# Designing a nanobody against a bacterial EndoU nuclease domain

A valine on one of the target's helices, with a lysine and an aspartate close by, offered a small hydrophobic foothold among charged side chains. The target was an EndoU nuclease domain-containing protein from Bacillota, and the binder was a nanobody of 112 residues.

Target sequence: MLGGALDLTGAGGAKLDKTLMKELAESGVKYNADDVVMITKTVDGKLLWLEKGNASSGLKHIVDGHAVHFADKGITDIPSLLNKVLNTTPIKTGSSAKGLYADYLINGIKYRVAYGTNGYIVSFYPID

Starting nanobody: EVQLVESGGGLVQAGGSLRLSCVASGISSNVLNMAWYRQPPGNERDWVATILNKKISYADSVKGRFTVSRDNAKNTLYLQMNSLEPEDTATYYCWDFLELIWGQGTLVTVSS

A model of the two together, with the target as the first chain:
Amino acid sequence: MLGGALDLTGAGGAKLDKTLMKELAESGVKYNADDVVMITKTVDGKLLWLEKGNASSGLKHIVDGHAVHFADKGITDIPSLLNKVLNTTPIKTGSSAKGLYADYLINGIKYRVAYGTNGYIVSFYPID
Amino acid sequence: EVQLVESGGGLVQAGGSLRLSCVASGISSNVLNMAWYRQPPGNERDWVATILNKKISYADSVKGRFTVSRDNAKNTLYLQMNSLEPEDTATYYCWDFLELIWGQGTLVTVSS
Repeated sequence: MLGGALDLTGAGGAKLDKTLMKELAESGVKYNADDVVMITKTVDGKLLWLEKGNASSGLKHIVDGHAVHFADKGITDIPSLLNKVLNTTPIKTGSSAKGLYADYLINGIKYRVAYGTNGYIVSFYPID
Repeated sequence: EVQLVESGGGLVQAGGSLRLSCVASGISSNVLNMAWYRQPPGNERDWVATILNKKISYADSVKGRFTVSRDNAKNTLYLQMNSLEPEDTATYYCWDFLELIWGQGTLVTVSS
């Protein structure tokens, strides 16, 4: 399975879906196009995207906090895993003062995805 | 264009040492979010060690024998491998978590 959660062979993130990138560009939300590393539409039709980000949000935030946990599970390409996760049905959704979240169960592992109301992905991590 | 190039592999006797290098080119910022992996012949890649900003973590199988360090001025990640065992035989790769790229690998062979 190319581009799956355990893909260890790629030269970097999956190619971005051009139709979804156009949808994002036309949406009027603020984003950094050159920094987008993953974009997808969830099973319920919400457009979400991940940027390289910074210490507070995005891929850098995820890596700074959780890369060892992912690496320990044999996962190197975190955006590819996130794409796979977001294409499944969440087991729980909710909101907090920090924004929206959805929880997923994949191969016995629970994950939380935190995102803004505009679809910007803030964080992604395993939960127990 | 970002590239990672590993070097320093070779043939070594059990109990010996090697120092691997991973040079990152095309990067204008710090090389801070990287890892070493290895692929034994006929097997999948296994995690060896990760350096994230100032935190370094090791797989249980290499703790106490392998040490990761970096030289940010040279954009280079190092893996010092001591007390090598035949099961350490593998192609060693570096990985950049933010640029999402692998190096080409360097072969380490540890003979009995």

Residues are numbered sequentially along each chain, not by an antibody scheme. Every structure here, and every gain, loss or lack of change in binding, was computed rather than measured.

At the outset, the nanobody's CDR1 and CDR2 met the target's helical residues Val63, Asp64, Ala67 and Val68, while CDR3 also reached target Lys52 and neighbouring loops. Each trial mutated the incumbent, meaning the best design so far.

## Trial 1: Leu100Tyr

Leu100, in CDR3, lay against target Gly12 and Pro79 and shared a backbone hydrogen bond with Gly12. Compared with the incumbent, Leu100Tyr was predicted to reduce affinity sharply, and it was dropped. No reliable binding arrangement emerged, so the tyrosine's contacts could not be read. Its rigid ring may have been too bulky for the site.

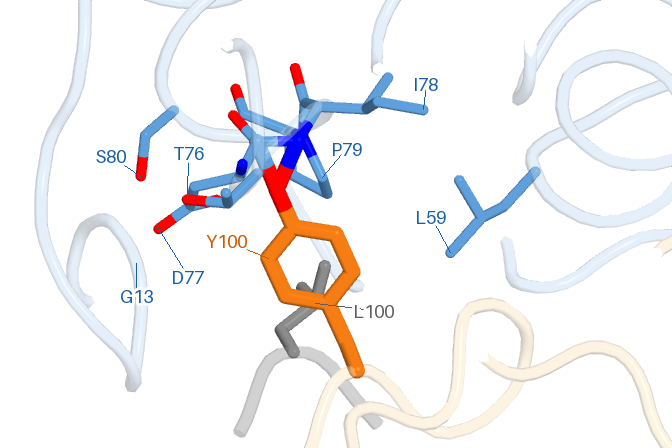
Leu100Tyr near target Leu59, Asp77 and Pro79, with the old side chain in gray, the new one in orange and target residues in blue. Throughout, dashed lines are the polar contacts of just the one model drawn; the description keeps to bonds found in a majority of the models.

## Trial 2: Leu100His

The same leucine, beside target Gly12 and Pro79, became histidine. When introduced into the binder, Leu100His severely impaired modelled binding, so leucine stayed. Again the placement of the nanobody was uncertain. Histidine is smaller than tyrosine, which suggested that a flat shape or polarity mattered as well as size.

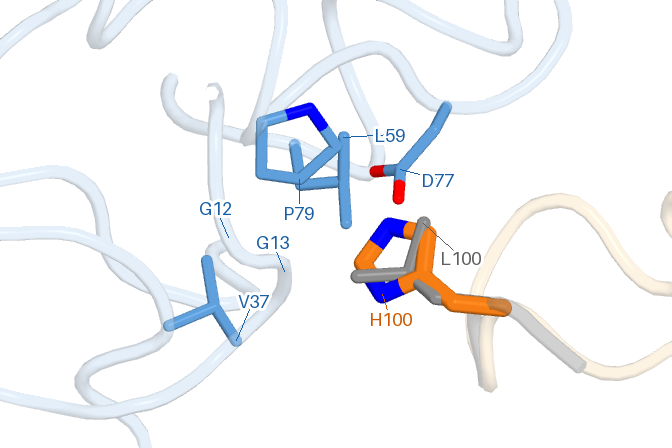
Leu100His near target Gly12, Val37 and Pro79.

## Trial 3: Leu98Ile

Leu98, also in CDR3, rested on target Leu59, Lys60 and Val63. As far as predicted binding went, Leu98Ile was beneficial, and it entered the incumbent. Isoleucine kept those contacts and added target Lys52. Moving the branch nearer the backbone probably fitted this surface better without sacrificing hydrophobic bulk.

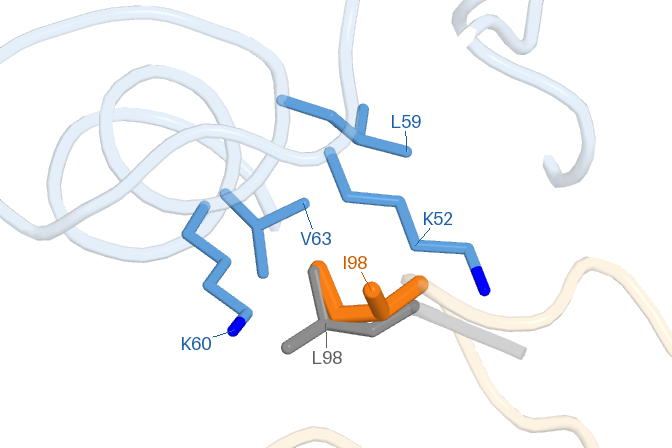
Leu98Ile with target Lys52, Leu59, Lys60 and Val63.

## Trial 4: Asn33Tyr/Ser57Lys

Asn33 in CDR1 touched target Val63, and Ser57 in CDR2 touched target Val68. With Asn33Tyr/Ser57Lys, the complex was expected to form more readily, and both mutations were carried forward.

Tyr33 spread across target Lys60, Val63 and Asp64, while Lys57 remained on Val68. The binder's Lys55 also gained a hydrogen bond to the backbone of target Asp64. Broader coverage of the helix was a plausible explanation, but the two mutations' contributions were not separated.

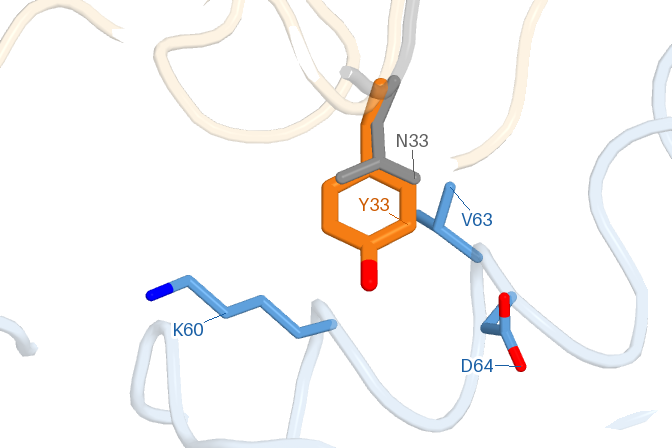
Asn33Tyr with target Lys60, Val63 and Asp64.

## Trial 5: Ile98Met/Glu99Asp

In CDR3, Ile98 contacted target Lys52, Leu59, Lys60 and Val63, and Glu99 formed a salt bridge with that same Lys52. The Ile98Met/Glu99Asp variant was predicted to bind less strongly and was set aside.

Asp99 preserved the salt bridge, but Met98 no longer touched target Lys52, and the binder's Lys55 lost its backbone hydrogen bond. Either the flexible methionine or the shorter acid could have worsened the fit.

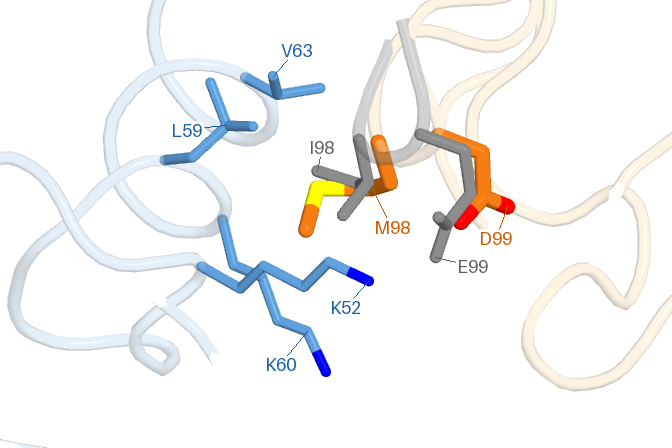
Ile98Met/Glu99Asp with target Lys52, Leu59, Lys60 and Val63.

## Trial 6: Lys57Leu/Ile98Val

Lys57 lay on target Val68, while Ile98 spanned target Lys52, Leu59, Lys60 and Val63. The computed effect of Lys57Leu/Ile98Val was a looser hold on the target, so the incumbent stood.

Leu57 still met target Val68, but Val98 retained only the two lysines. The binder's Leu100 picked up target Leu59, and its Lys55 hydrogen bond disappeared. Valine seemed too short to cover the hydrophobic patch, although Lys57Leu may have shared the cost.

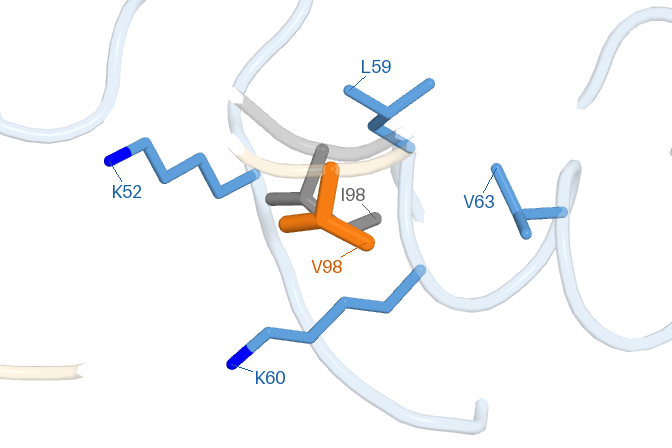
Ile98Val with target Lys52, Leu59, Lys60 and Val63.

## Trial 7: Tyr33Ile

Tyr33 covered target Lys60, Val63 and Asp64. Relative to the incumbent, Tyr33Ile was predicted to lower affinity and was not kept. Isoleucine touched target Val63 and Asp64 but missed Lys60, the nanobody shifted, and its Lys55 hydrogen bond was lost. Tyrosine's reach may have helped seat the binder on the helix.

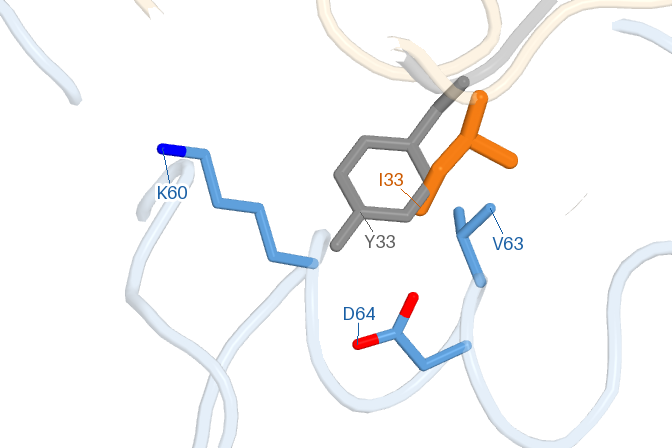
Tyr33Ile with target Lys60, Val63 and Asp64.

## Trial 8: Ile101Thr

Ile101, in CDR3, had no persistent contact with the target. Introducing Ile101Thr had essentially no effect on modelled binding, and the incumbent kept isoleucine. Threonine made no lasting contact either, which probably explained why the added polarity mattered little.

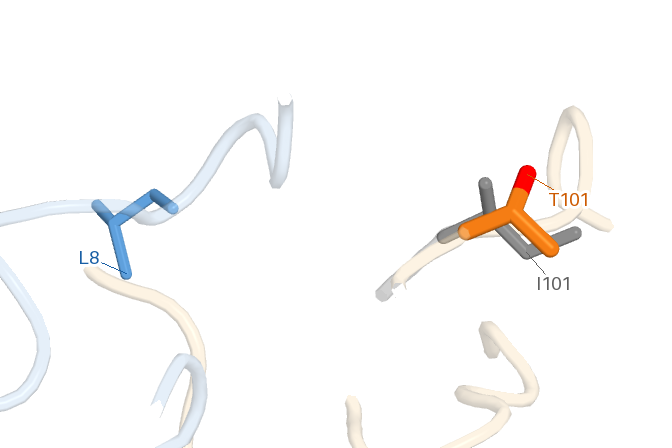
Ile101Thr near target Leu8.

## Trial 9: Leu100Tyr

Tyrosine was tried again at position 100, where the incumbent's leucine now sat against target Val37 and Pro79. For predicted binding, Leu100Tyr was strongly detrimental, and it was discarded. As in trial 1, no dependable arrangement was found. The mutations adopted since then had apparently not made the site any more welcoming to a ring.

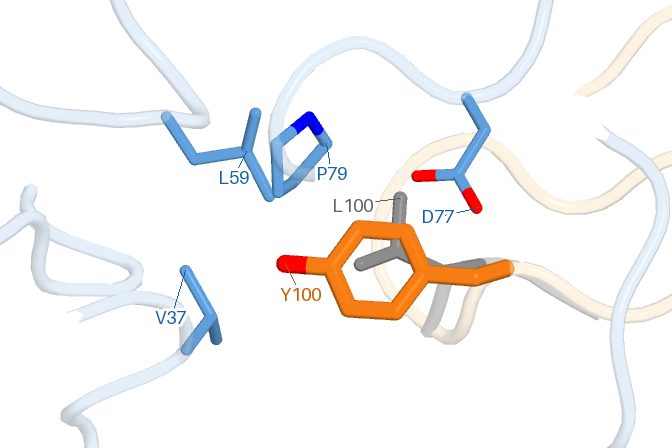
Leu100Tyr near target Val37, Leu59, Asp77 and Pro79.

## Trial 10: Phe97Ser

Phe97, in CDR3, leaned on target Val63 and Ala67. After Phe97Ser, the complex was expected to form less readily, so phenylalanine remained. Serine touched only Val63, and the binder's Trp95 lost its hydrogen bond to the backbone of target Thr76. A small polar residue probably left this nonpolar patch poorly covered.

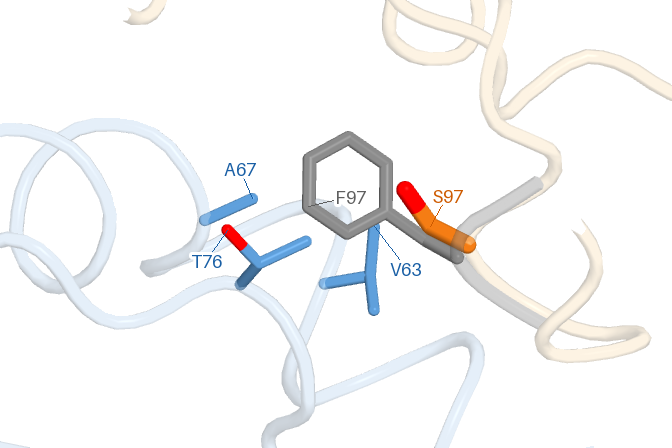
Phe97Ser with target Val63, Ala67 and Thr76.

## Trial 11: Tyr33Ser/Leu100Met

Tyr33 lay across target Lys60, Val63 and Asp64, and Leu100 met target Val37 and Pro79. The Tyr33Ser/Leu100Met variant was predicted to bind more weakly and was passed over.

Met100 kept both of leucine's partners, whereas Ser33 only grazed those of tyrosine. The nanobody moved and lost its Lys55 hydrogen bond. This resembled trial 7 and pointed toward the missing tyrosine, without ruling out a cost from methionine.

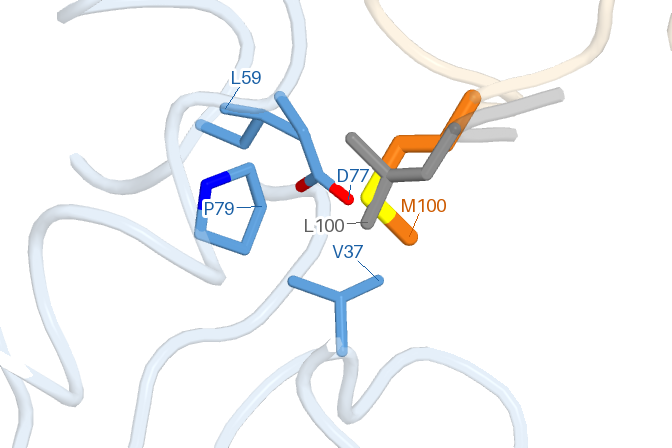
Leu100Met with target Val37, Leu59, Asp77 and Pro79.

## Trial 12: Tyr33Phe/Phe97Gly

Tyr33 and Phe97 both touched target Val63, the former also reaching Lys60 and Asp64 and the latter Ala67. The modelled hold after Tyr33Phe/Phe97Gly was much looser, and neither mutation was retained.

The nanobody settled differently, with Phe33 on target Val63 and Thr76, and Gly97 just brushing target Leu59. Binder Val31 gained contact with Val63, but binder Tyr37 left Thr76, Lys57 left Val68, and the Lys55 hydrogen bond broke. Removing the side chain at position 97 may have opened a gap that prompted the rearrangement, though the role of tyrosine's lost hydroxyl remained unknown.

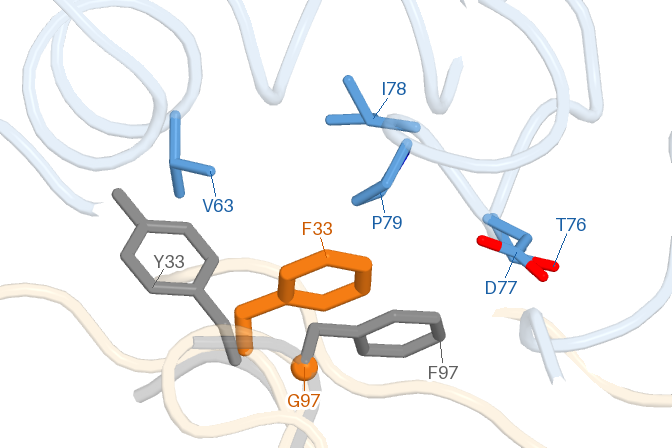
Tyr33Phe/Phe97Gly near target Val63, Thr76 and Pro79, with the old binder laid onto the new pose.

## Trial 13: Ile98Leu/Leu100Met

Ile98 touched target Lys52, Leu59, Lys60 and Val63, and Leu100 touched target Val37 and Pro79. Compared with the incumbent, Ile98Leu/Leu100Met was predicted to reduce affinity greatly and went no further.

Leu98 gave up target Lys52, Met100 added target Gly12, and the binder's Lys55 hydrogen bond vanished. Reversing the gain of trial 3 probably contributed, but these modest contact changes did not explain so large a drop.

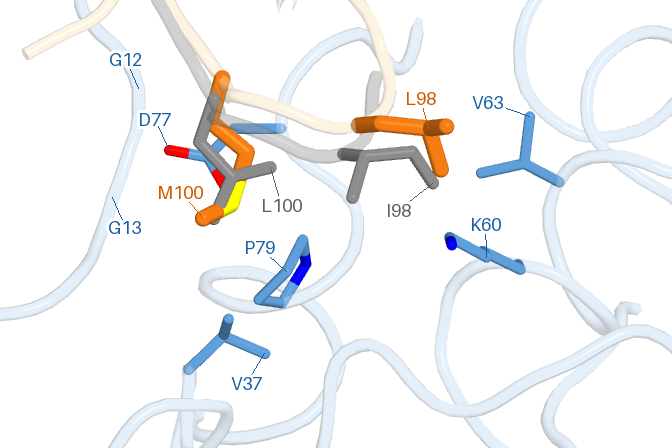
Ile98Leu/Leu100Met with target Gly12, Val37, Lys60, Val63 and Pro79.

## Trial 14: Leu52Val

The binder's Leu52, in CDR2, rested on target Ala67. Introducing Leu52Val improved predicted binding, and the variant became the incumbent.

Valine contacted target Val63 and Asp64 instead. Binder Asn53 regained a hydrogen bond to Asp64, and framework Trp47 regained contact with target Val68, both features of the starting design. The shorter side chain probably let CDR2 settle more snugly against the helix.

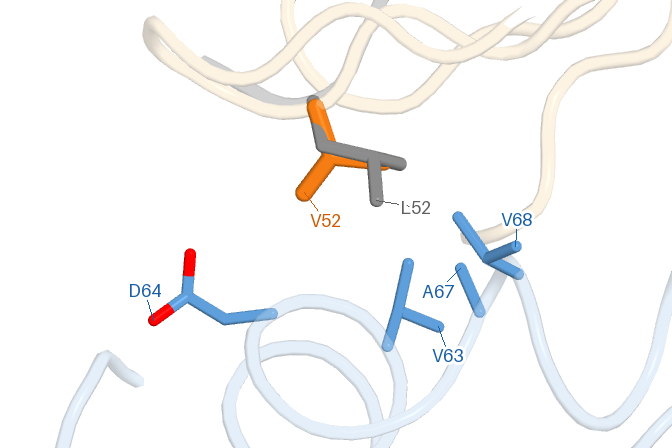
Leu52Val with target Val63, Asp64, Ala67 and Val68.

## Trial 15: Tyr58Pro/Phe97Leu

Tyr58, in CDR2, had no regular partner on the target, while Phe97 met target Val63 and Ala67. In terms of computed binding, Tyr58Pro/Phe97Leu was beneficial, and both mutations were adopted.

Pro58 likewise made no lasting contact, and Leu97 kept only target Val63, so the contacts did not account for the gain. Proline might have restrained the backbone, or leucine might have supplied enough hydrophobic bulk in a better shape. Neither was tested alone.

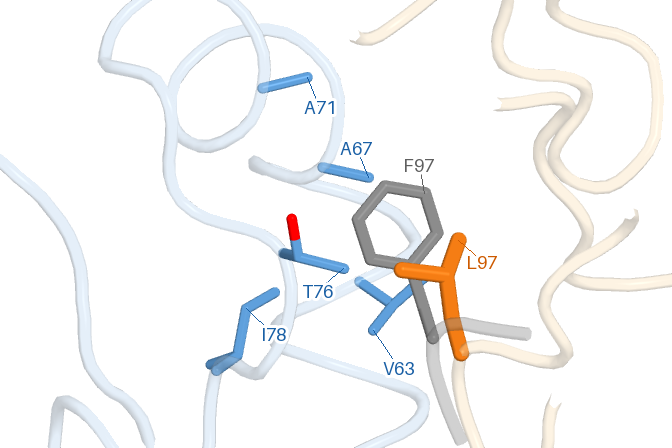
Phe97Leu with target Val63, Ala67, Ala71, Thr76 and Ile78.

## Trial 16: Thr50Ser/Lys57Leu

Thr50 and Lys57, both in CDR2, pressed on target Val68. With Thr50Ser/Lys57Leu, the complex was expected to form far less readily, and the incumbent was unchanged.

Leu57 stayed on Val68, but Ser50 lost consistent contact. The binder's Lys55 hydrogen bond also went, as did the contact between binder Ile98 and target Val63. Threonine's methyl group may have supported the wider interface, though Lys57Leu, also present in trial 6, could have been responsible too.

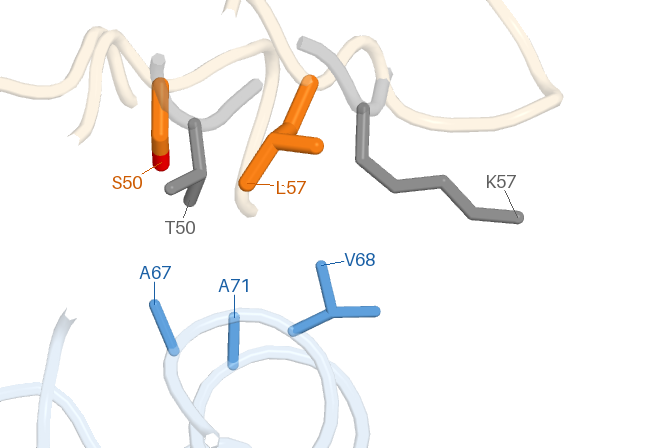
Thr50Ser/Lys57Leu with target Ala67, Val68 and Ala71.

## The final design

The best design came from trial 15 and carried Asn33Tyr/Leu52Val/Ser57Lys/Tyr58Pro/Phe97Leu/Leu98Ile. It was predicted to bind far better than the starting nanobody, with a confidently modelled interface.

Final sequence: EVQLVESGGGLVQAGGSLRLSCVASGISSNVLYMAWYRQPPGNERDWVATIVNKKIKPADSVKGRFTVSRDNAKNTLYLQMNSLEPEDTATYYCWDLIELIWGQGTLVTVSS

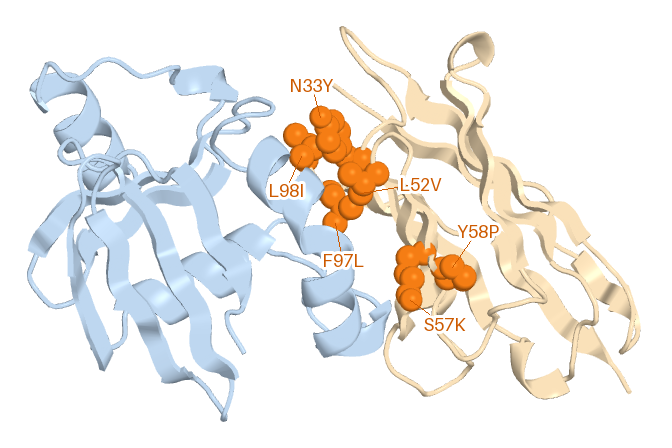
The whole final complex, with the target in pale blue, the binder in pale orange and side chains that differ from the start as orange spheres.

## What the predictions favored

The predictions favored close hydrophobic coverage around target Val63. On the binder, this meant a long-reaching tyrosine at 33, a compact valine at 52, isoleucine at 98 and a substantial nonpolar residue at 97, where leucine did well alongside Pro58. Leucine was preferred at 100, against target Gly12, Val37 and Pro79. Binder Thr50 and Lys57 covered target Val68.

Polar contacts surrounded this core. Binder Asn53 and Lys55 engaged target Asp64, and the Lys55 backbone hydrogen bond was lost in many of the variants predicted to be weaker. Binder Glu99 paired with target Lys52. Binder Tyr37, Trp95 and Trp102 gathered around target Thr76, but they were never mutated, so their importance was untested.

The clearest substitutions to avoid in the binder were tyrosine or histidine at 100, serine at 97 and isoleucine at 33. Methionine at 98 or 100, valine at 98, leucine at 57 and the other shortened side chains at 33, 50, 97 and 99 fared poorly in the models, but were seen only in combination. Position 101 tolerated threonine with no predicted benefit.